A nanobody against a Chloroflexia methylated-DNA--protein-cysteine methyltransferase

A leucine near the end of the last helix marks this site on methylated-DNA--protein-cysteine methyltransferase, a DNA repair protein from a Chloroflexia bacterium. Two loops of the starting nanobody meet over its side chain. The structures and outcomes below all come from computational prediction, and real binding may differ.

Target sequence: MSAIAEAPREPPPVSFPRRDRVWYTRIESPIGPLILAATPEGLREIEFAKSMTEEMFGARLRERGAEPVRVERILDAVPGVRPHLEHAAAELREYFSGQRARFDVPLDWGAMAPFQRAVLEATAAVPFGHLETYAGIARKIGKPGATRAVGNALGRNPIPVIVPCHRVIRSDASIGGYTGGLEIKQQLLSLEGVMLA

Starting nanobody: QVQLQESGGGLVQPGGSLTLSCAASGYALSNRRVGWFRQAPGKENEGVAAITVVLGYPTYADSVKGRFTISRDNAKDTVYLRMNSLKPEDTAIYYCASRLSYGRDLKKYDYWGQGTQVTVSS

Predicted starting complex, target first:
């Protein structure tokens, strides 16, 4: 352990950070195929893969500055990543079979704007079988005027299902939007014992 | 009143097939997990198959995988167990049971049918 002394200022050579490597694979689920993506830090993304191919997902990761690594099976992932993919897949199976209400898999939030991070963390705290409103999330993060911005942040939720944006609805109790489609949102709420009028 | 009713049991030869039905009355199955359990003479009750109804997501005991299929008909509030390649050791009283897919205890079934006898013998 040591303090790093600040060196005198000369212009350094241009250096670019190395791309994050992101391992991903496709799994089957009762809500359609899913792509799970993980790093050594944890589960990074879940993508609804009905119309999103693995090639398209890889291209999107590359566009965002990551190095995509597709694996055919979870056991083919490197040892530092494999447990996260295994853990996520197992916990999702338990959730879909009505045998799990809370997820324990470590999440890799990545680099994320503070507002979006705050929204997703407040959303992650919404318990199984409970609802919150977009306005309620805005209040919980100390930004009560930011209801529309909360909706936009939830639309960019990288880890749906596990970060439970499906539990966030409009103040008039209407369902609101969902990136995976309203049918999936309705199915997840029904699994959790929530029926909207 | 809230009830589950099994039907479709009977006598069948080894290698034969049966389909059991579990019909709900007094409530919808859509937010429930429905399981089939069986109790053979002198044995403990064991889980056979279950389905998360809203998702149509099945699970099976190892002893019946590949031979039994659980399914649902949401319009009829009915769950089915199709049993193929039946063996004498499948002889049992078969019960359907349901629980909410939510709440404090995600493992305890709270509604049970009366059971239907399945006998596999030559």
């Amino acid at each position: 352990m040591s303090a790093i002394a600040e060196a005198p200022r000369e212009p350094p050579p241009v250096s670019f950070p190395r791309r994050d490597r992101v391992w991903y694979t496709r799994i089957e689920s009762p809500i359609g195929p899913l792509i799970l993506a993980a790093t050594p830090e944890g589960l990074r993304e879940i993508e609804f893969a009905k119309s999103m191919t693995e090639e398209m997902f890889g291209a999107r990761l590359r566009e965002r500055g990551a190095e995509p690594v597709r694996v055919e099976r979870i056991l083919d992932a490197v040892p530092g990543v494999r447990p996260h993919l295994e853990h996520a897949a197992a916990e999702l199976r338990e959730y879909f079979s009505g045998q799990r209400a809370r997820f324990d898999v470590p999440l890799d939030w990545g680099a994320m704007a503070p507002f979006q991070r705050a929204v997703l963390e407040a959303t992650a705290a919404v318990p199984f079988g409970h609802l919150e409103t977009y306005a309620g999330i805005a209040r919980k993060i100390g930004k009560p005027g930011a209801t529309r911005a909360v909706g936009n942040a939830l639309g960019r939720n990288p880890i749906p299902v596990i970060v439970p944006c499906h539990r966030v609805i409009r103040s008039d109790a209407s369902i609101g939007g969902y990136t995976g489609g309203l049918e999936i949102k309705q199915q997840l709420l029904s699994l959790e014992g929530v029926m909207l009028a | 009143q809230v009830q589950l009713q099994e039907s479709g049991g009977g006598l069948v030869q080894p290698g034969g097939s049966l389909t059991l039905s579990c019909a709900a009355s007094g409530y919808a199955l859509s937010n429930r997990r429905v399981g089939w359990f069986r109790q053979a003479p002198g044995k403990e009750n064991e889980g056979v198959a279950a389905i998360t109804v809203v998702l149509g997501y099945p699970t099976y005991a190892d002893s019946v995988k590949g031979r039994f299929t659980i399914s649902r008909d949401n319009a009829k509030d009915t769950v089915y167990l199709r049993m193929n390649s039946l063996k004498p050791e499948d002889t049992a009283i078969y019960y359907c049971a349901s629980r909410l897919s939510y709440g404090r205890d995600l493992k305890k079934y709270d509604y049970w049918g009366q059971g239907t006898q399945v006998t596999v013998s030559s």

Residues are numbered sequentially along each chain, without an antibody numbering scheme. The target's Leu191 shares its helix with Gln187, Ser190 and Glu192. A second helix supplies Phe96 and Ser97 and runs into a loop bearing Gly98, Gln99 and Arg100, while other loops contribute Pro30, Phe128 and Gly193. Every edit is to the nanobody and is made on the current lead, which at first is the starting design.

(1) L55Y/Y102S changes CDR2 Leu55, which packs against the target's Pro30, Phe96 and Gln187, and CDR3 Tyr102, which covers its Phe128, Glu192 and Gly193. The variant is expected to be a much weaker binder and is set aside. It has no reliable modelled position on the target. Tyrosine may be awkward in the leucine's nonpolar seat, and serine offers little surface, but the two effects cannot be separated.

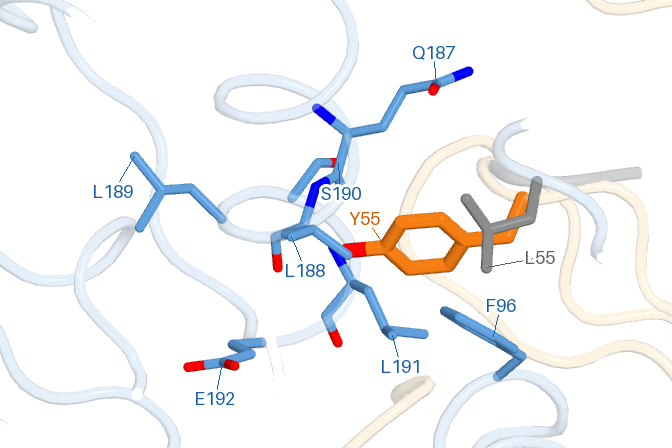
L55Y laid onto the earlier pose near target Phe96, Gln187 and Leu191, with the old side chain gray, the new one orange and target residues blue. Dashes in these pictures mark polar contacts in a single prediction; some don't hold up in repeat predictions, and the text doesn't count them.

(2) V54I/L55I places two isoleucines in CDR2. Val54 rests on the target's Gln187, Ser190 and Leu191, with Leu55 beside it on Pro30 and Phe96. A much weaker binder is expected, and the current lead stays. The complex cannot be modelled with confidence. Both edits preserve hydrophobicity, which suggests that shape matters here: isoleucine is longer than valine and branches closer to the backbone than leucine.

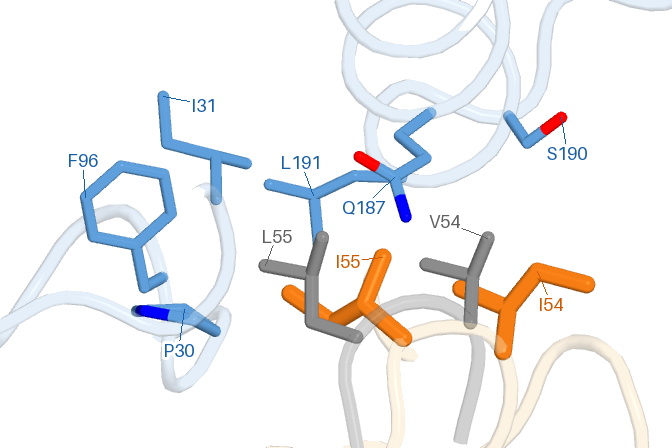
V54I/L55I beside target Pro30, Phe96, Gln187 and Leu191.

(3) T52I/Y57A alters the CDR2 residues facing the target's Phe96 and Ser97. Thr52 hydrogen-bonds to their backbone, and Tyr57 lies against both and against Pro30. This pair is expected to make a much weaker binder and is dropped. No dependable arrangement emerges. Losing the broad tyrosine ring is a plausible cause, although the extra bulk of isoleucine could also contribute.

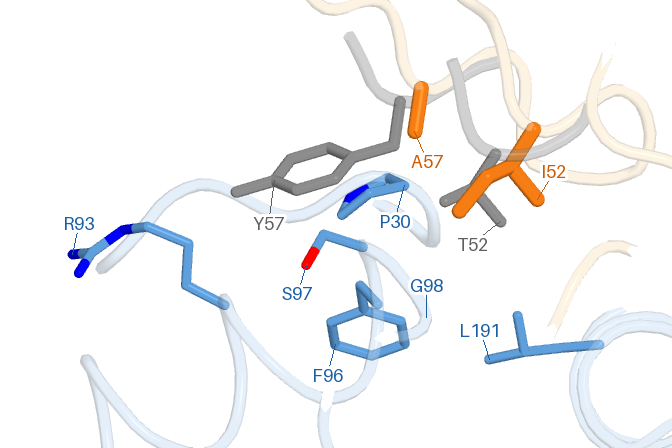
T52I/Y57A with target Pro30, Phe96, Ser97 and Leu191.

(4) N31E/Y57H puts an acid at CDR1 Asn31, which only grazes the target's Ser190, and a smaller ring at Tyr57, over its Pro30, Phe96 and Ser97. The expectation is a much weaker binder, so neither edit is kept. Its placement is uncertain. Histidine is more polar than tyrosine and may cover the proline and phenylalanine less well, but the new charge cannot be excluded as a cause.

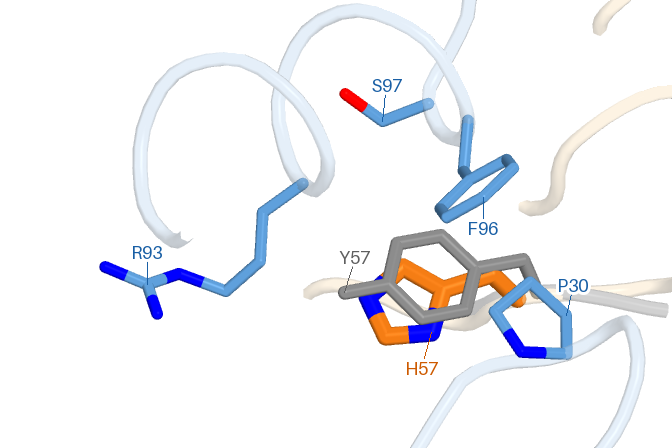
Y57H laid onto the earlier pose, near target Pro30, Phe96 and Ser97.

(5) S30R/K108E changes CDR1 Ser30, which brushes the target's Ser190, and CDR3 Lys108, which has no lasting target contact. The variant is expected to bind about as strongly as the current lead, which is retained. Arg30 skims the target's Ser190 and Met195, Glu108 makes no steady contact, and the binder's Leu106 loses its packing on Gln99. Both edited positions seem peripheral enough to tolerate a change of charge.

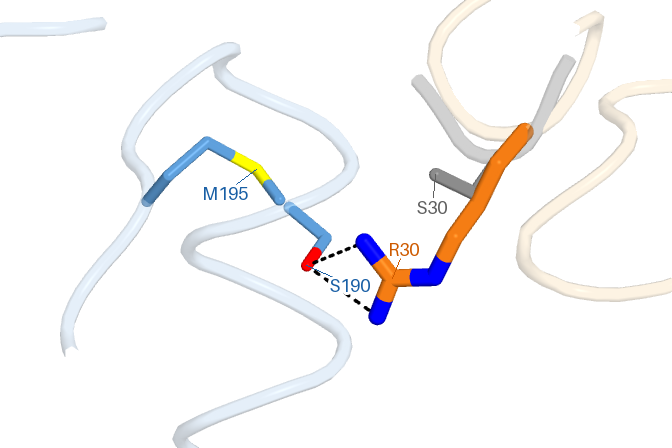
S30R near target Ser190 and Met195.

(6) S30K/L55S pairs a lysine at the lightly touching Ser30 with a serine at Leu55, the contact for the target's Pro30, Phe96 and Gln187. The result is expected to be a much weaker binder and is discarded. The model finds no convincing complex. Since position 30 accepted a long basic residue in variant 5, suspicion falls on Ser55, probably too small and polar to replace leucine's packing.

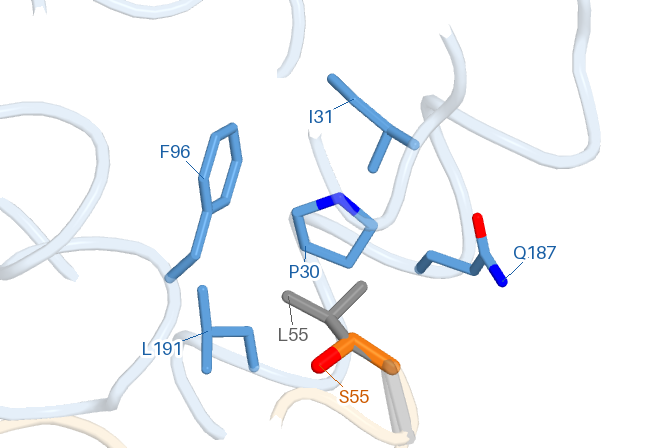
L55S laid onto the earlier pose, with target Pro30, Phe96 and Gln187.

(7) V54H/L106N replaces two aliphatic residues: Val54, on the target's Gln187, Ser190 and Leu191, and CDR3 Leu106, on its Gln99 and Arg100. A much weaker binder is again expected, leaving the current lead in place. The new contacts cannot be read reliably. Polar groups cost energy to bury without hydrogen-bond partners, and either edit might incur that cost.

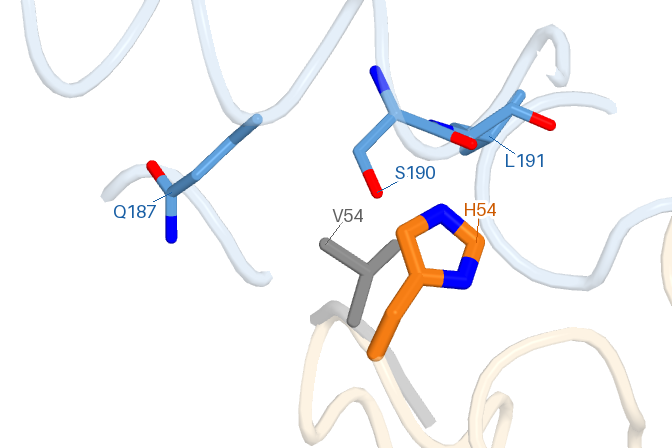
V54H beside target Gln187, Ser190 and Leu191.

(8) R33Y/S101T edits two residues that hydrogen-bond to the target's backbone. CDR1 Arg33 bonds to Ser97 and CDR3 Ser101 to Leu191, each also packing on its partner. The variant is expected to be a much weaker binder and is not adopted. Its docking is unresolved. Tyrosine lacks arginine's flexibility and multiple donors, while threonine adds a branch close to the backbone; either could upset the fit.

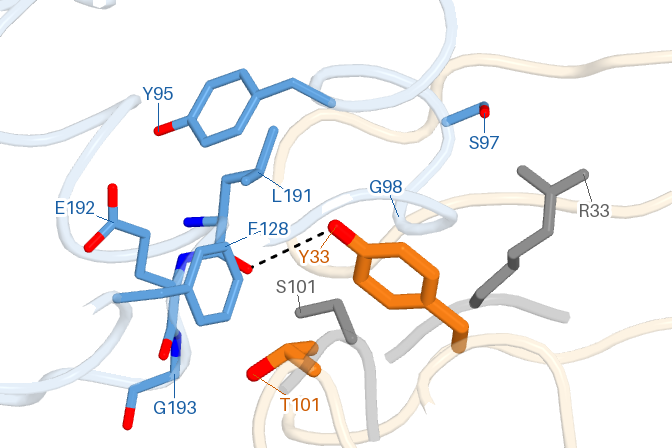
R33Y/S101T with target Ser97, Gly98, Leu191 and Glu192.

(9) S30T/R99G changes Ser30, at the fringe of the target's Ser190, and the binder's CDR3 Arg99, which hydrogen-bonds to the backbone of target Gly98. Together they are expected to give a much weaker binder, and both are left behind. No trustworthy complex is predicted. R99G is the likelier cause, since glycine removes the whole side chain and may loosen CDR3.

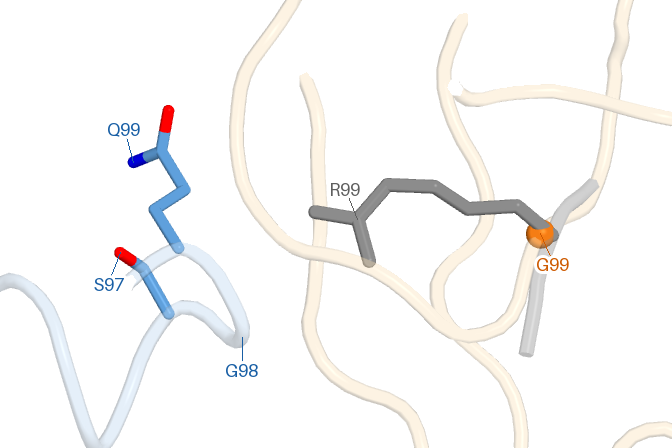
R99G laid onto the earlier pose, near target Ser97, Gly98 and Gln99.

(10) L55I/L106M exchanges two leucines for other nonpolar residues. Leu55 contacts the target's Pro30, Phe96 and Gln187, and Leu106 its Gln99 and Arg100. Mild as these edits are chemically, the variant is expected to be a much weaker binder, and the current lead stands. The binding mode is undetermined. L55I also appeared in variant 2, hinting that position 55 prefers leucine's shape, though it is not tested alone.

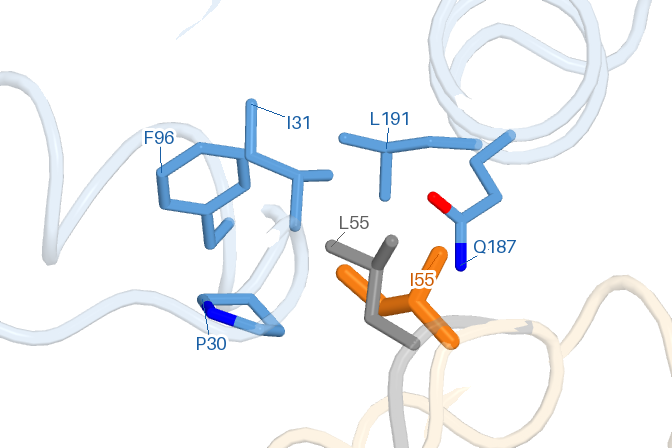
L55I among target Pro30, Phe96 and Gln187.

(11) V54I/G103R lengthens Val54, which lies on the target's Gln187, Ser190 and Leu191, and adds a long side chain at CDR3 Gly103, which just reaches its Phe128. A weaker binder is expected, and the edits are not carried forward. Without a credible model of the complex, the cause stays open. The decline is smaller than in variant 2, which also carries V54I, so Ile55 may have contributed there.

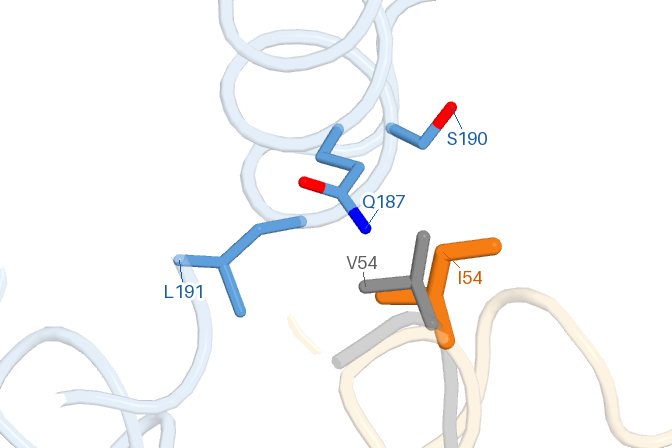
V54I next to target Gln187, Ser190 and Leu191.

(12) T52V/Y102N swaps a hydroxyl for a methyl at Thr52, which bonds to the backbone of target Phe96 and Ser97. It also shrinks Tyr102, which covers target Phe128, Glu192 and Gly193. This variant is expected to be a stronger binder and becomes the current lead. Val52 packs on Ser97 and Leu191, and Asn102 retains Phe128. The binder's Asn31 gains packing on the target's Ser190, Gly193 and Met195, while its Arg33 stops packing on Ser97. Nonpolar contact with Leu191 may outweigh the lost hydrogen bonds, but neither edit can be credited separately.

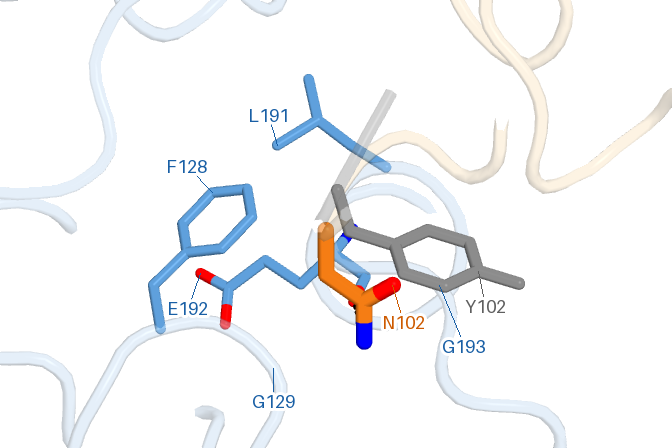
Y102N with target Phe128, Glu192 and Gly193.

(13) V54F, made alone on the new current lead, puts an aromatic ring where valine meets the target's Gln187, Ser190 and Leu191. It is expected to be a much weaker binder and is not retained. The nanobody cannot be placed with confidence. The loss belongs to this one edit, and the ring may fit poorly with its neighbors as they stand.

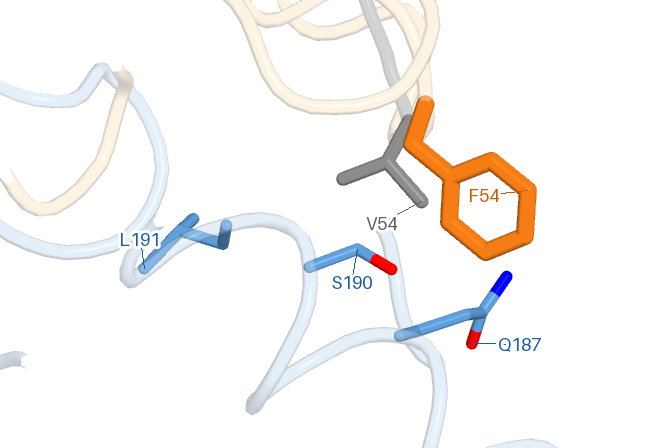
V54F laid onto the earlier pose, beside target Gln187, Ser190 and Leu191.

(14) V54F/S101L makes the same edit at Val54 and also replaces Ser101, which packs on the target's Leu191 and hydrogen-bonds to its backbone. The pair is expected to yield a stronger binder and takes over as the current lead. Phe54 keeps all three of valine's partners, and Leu101 packs on Leu191 without the hydrogen bond. The binder's Arg33 gains a hydrogen bond to target Gln99, while its Asn31 gives up the packing gained in variant 12. Comparison with variant 13 shows that S101L makes the difference when Phe54 is present, perhaps by completing a nonpolar cover over Leu191. Its effect without Phe54 is unknown.

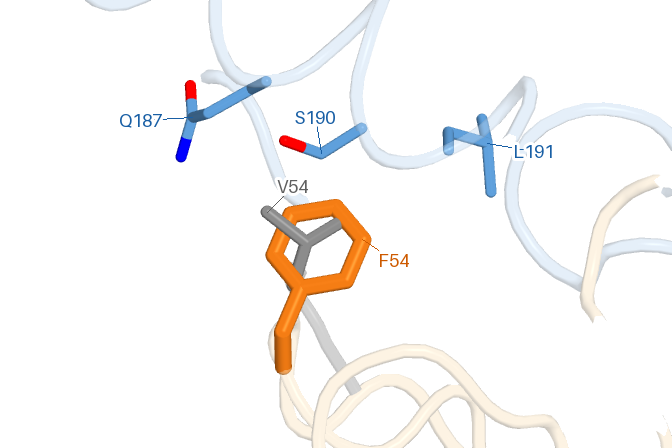
V54F with target Gln187, Ser190 and Leu191.

(15) R104P introduces proline at CDR3 Arg104, which has no steady contact with the target. The variant is expected to be a stronger binder, and it becomes the current lead. Pro104 makes no lasting contact either, but the binder's Asn102 shifts its packing from the target's Gly193 to Phe128. The contacts alone do not explain the gain. Proline restricts backbone rotation and may hold CDR3 in a favorable shape.

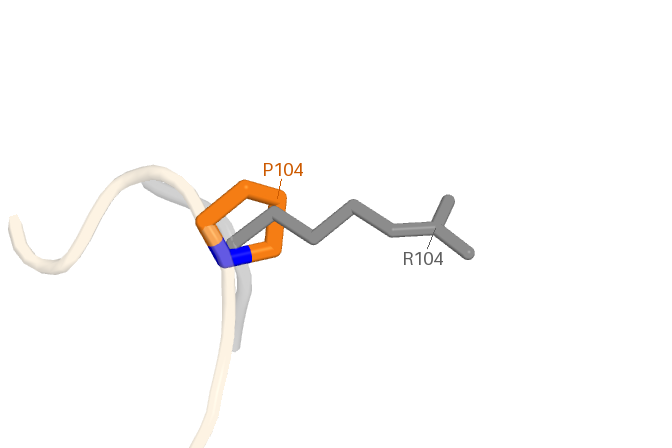
R104P, with no target residue close enough to be drawn.

(16) N31R/G56D adds opposite charges at CDR1 Asn31 and CDR2 Gly56, neither of which steadily touches the target in the current lead. Expected binding strength is essentially unchanged, and the edits are not kept. Arg31 hydrogen-bonds to the target's Ser190, Asp56 finds no regular partner, and the binder's Val52 loses its packing on Leu191. A bond at the rim may be worth little, or the lost packing may offset it.

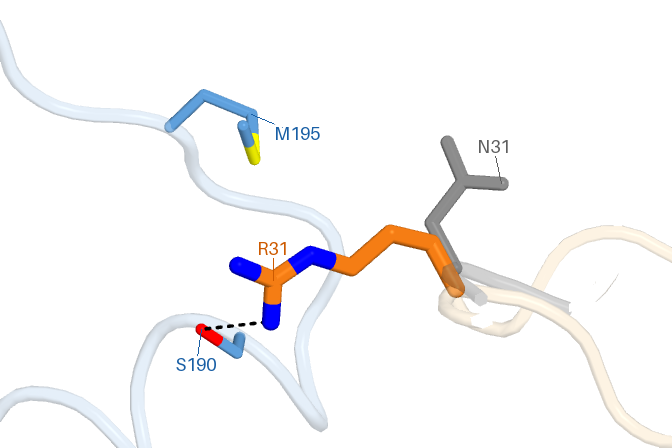
N31R near target Ser190 and Met195.

The best design overall is variant 15, carrying T52V/V54F/S101L/Y102N/R104P. It is expected to be a much stronger binder than the starting nanobody, although its modelled interface is only moderately certain.

Final nanobody: QVQLQESGGGLVQPGGSLTLSCAASGYALSNRRVGWFRQAPGKENEGVAAIVVFLGYPTYADSVKGRFTISRDNAKDTVYLRMNSLKPEDTAIYYCASRLLNGPDLKKYDYWGQGTQVTVSS

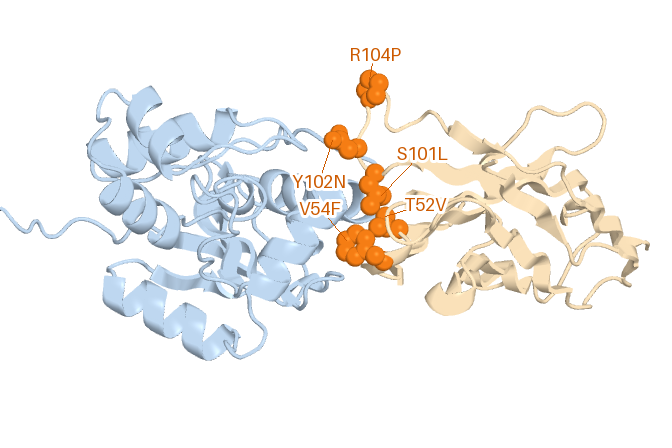
The whole final complex, with the target pale blue, the binder pale orange and side chains that differ from the start as orange spheres.

The predictions favor a nonpolar cover over the target's Leu191, supplied by the binder's Val52, Phe54 and Leu101, with Phe54 favored only in the company of Leu101. They also favor keeping Leu55 against the target's Pro30, and the Tyr57 ring across its Pro30, Phe96 and Ser97. Every variant altering either of these two fares much worse, though each includes a second edit.

Along the target's stretch from Ser97 to Arg100, the favored design uses long hydrogen-bond donors: binder Arg33 for the Ser97 backbone and Gln99, and binder Arg99 for the Gly98 backbone. Its Leu106 packs on target Gln99 and Arg100. The modest Asn102 suffices against target Phe128, and proline is favored at binder position 104, away from the interface.

The predictions discourage removing the binder's two bonding arginines, shrinking Tyr57, placing polar residues at its positions 54, 55 and 106, or assuming that similar hydrophobic side chains are interchangeable. The charges tried around the rim bring no predicted advantage.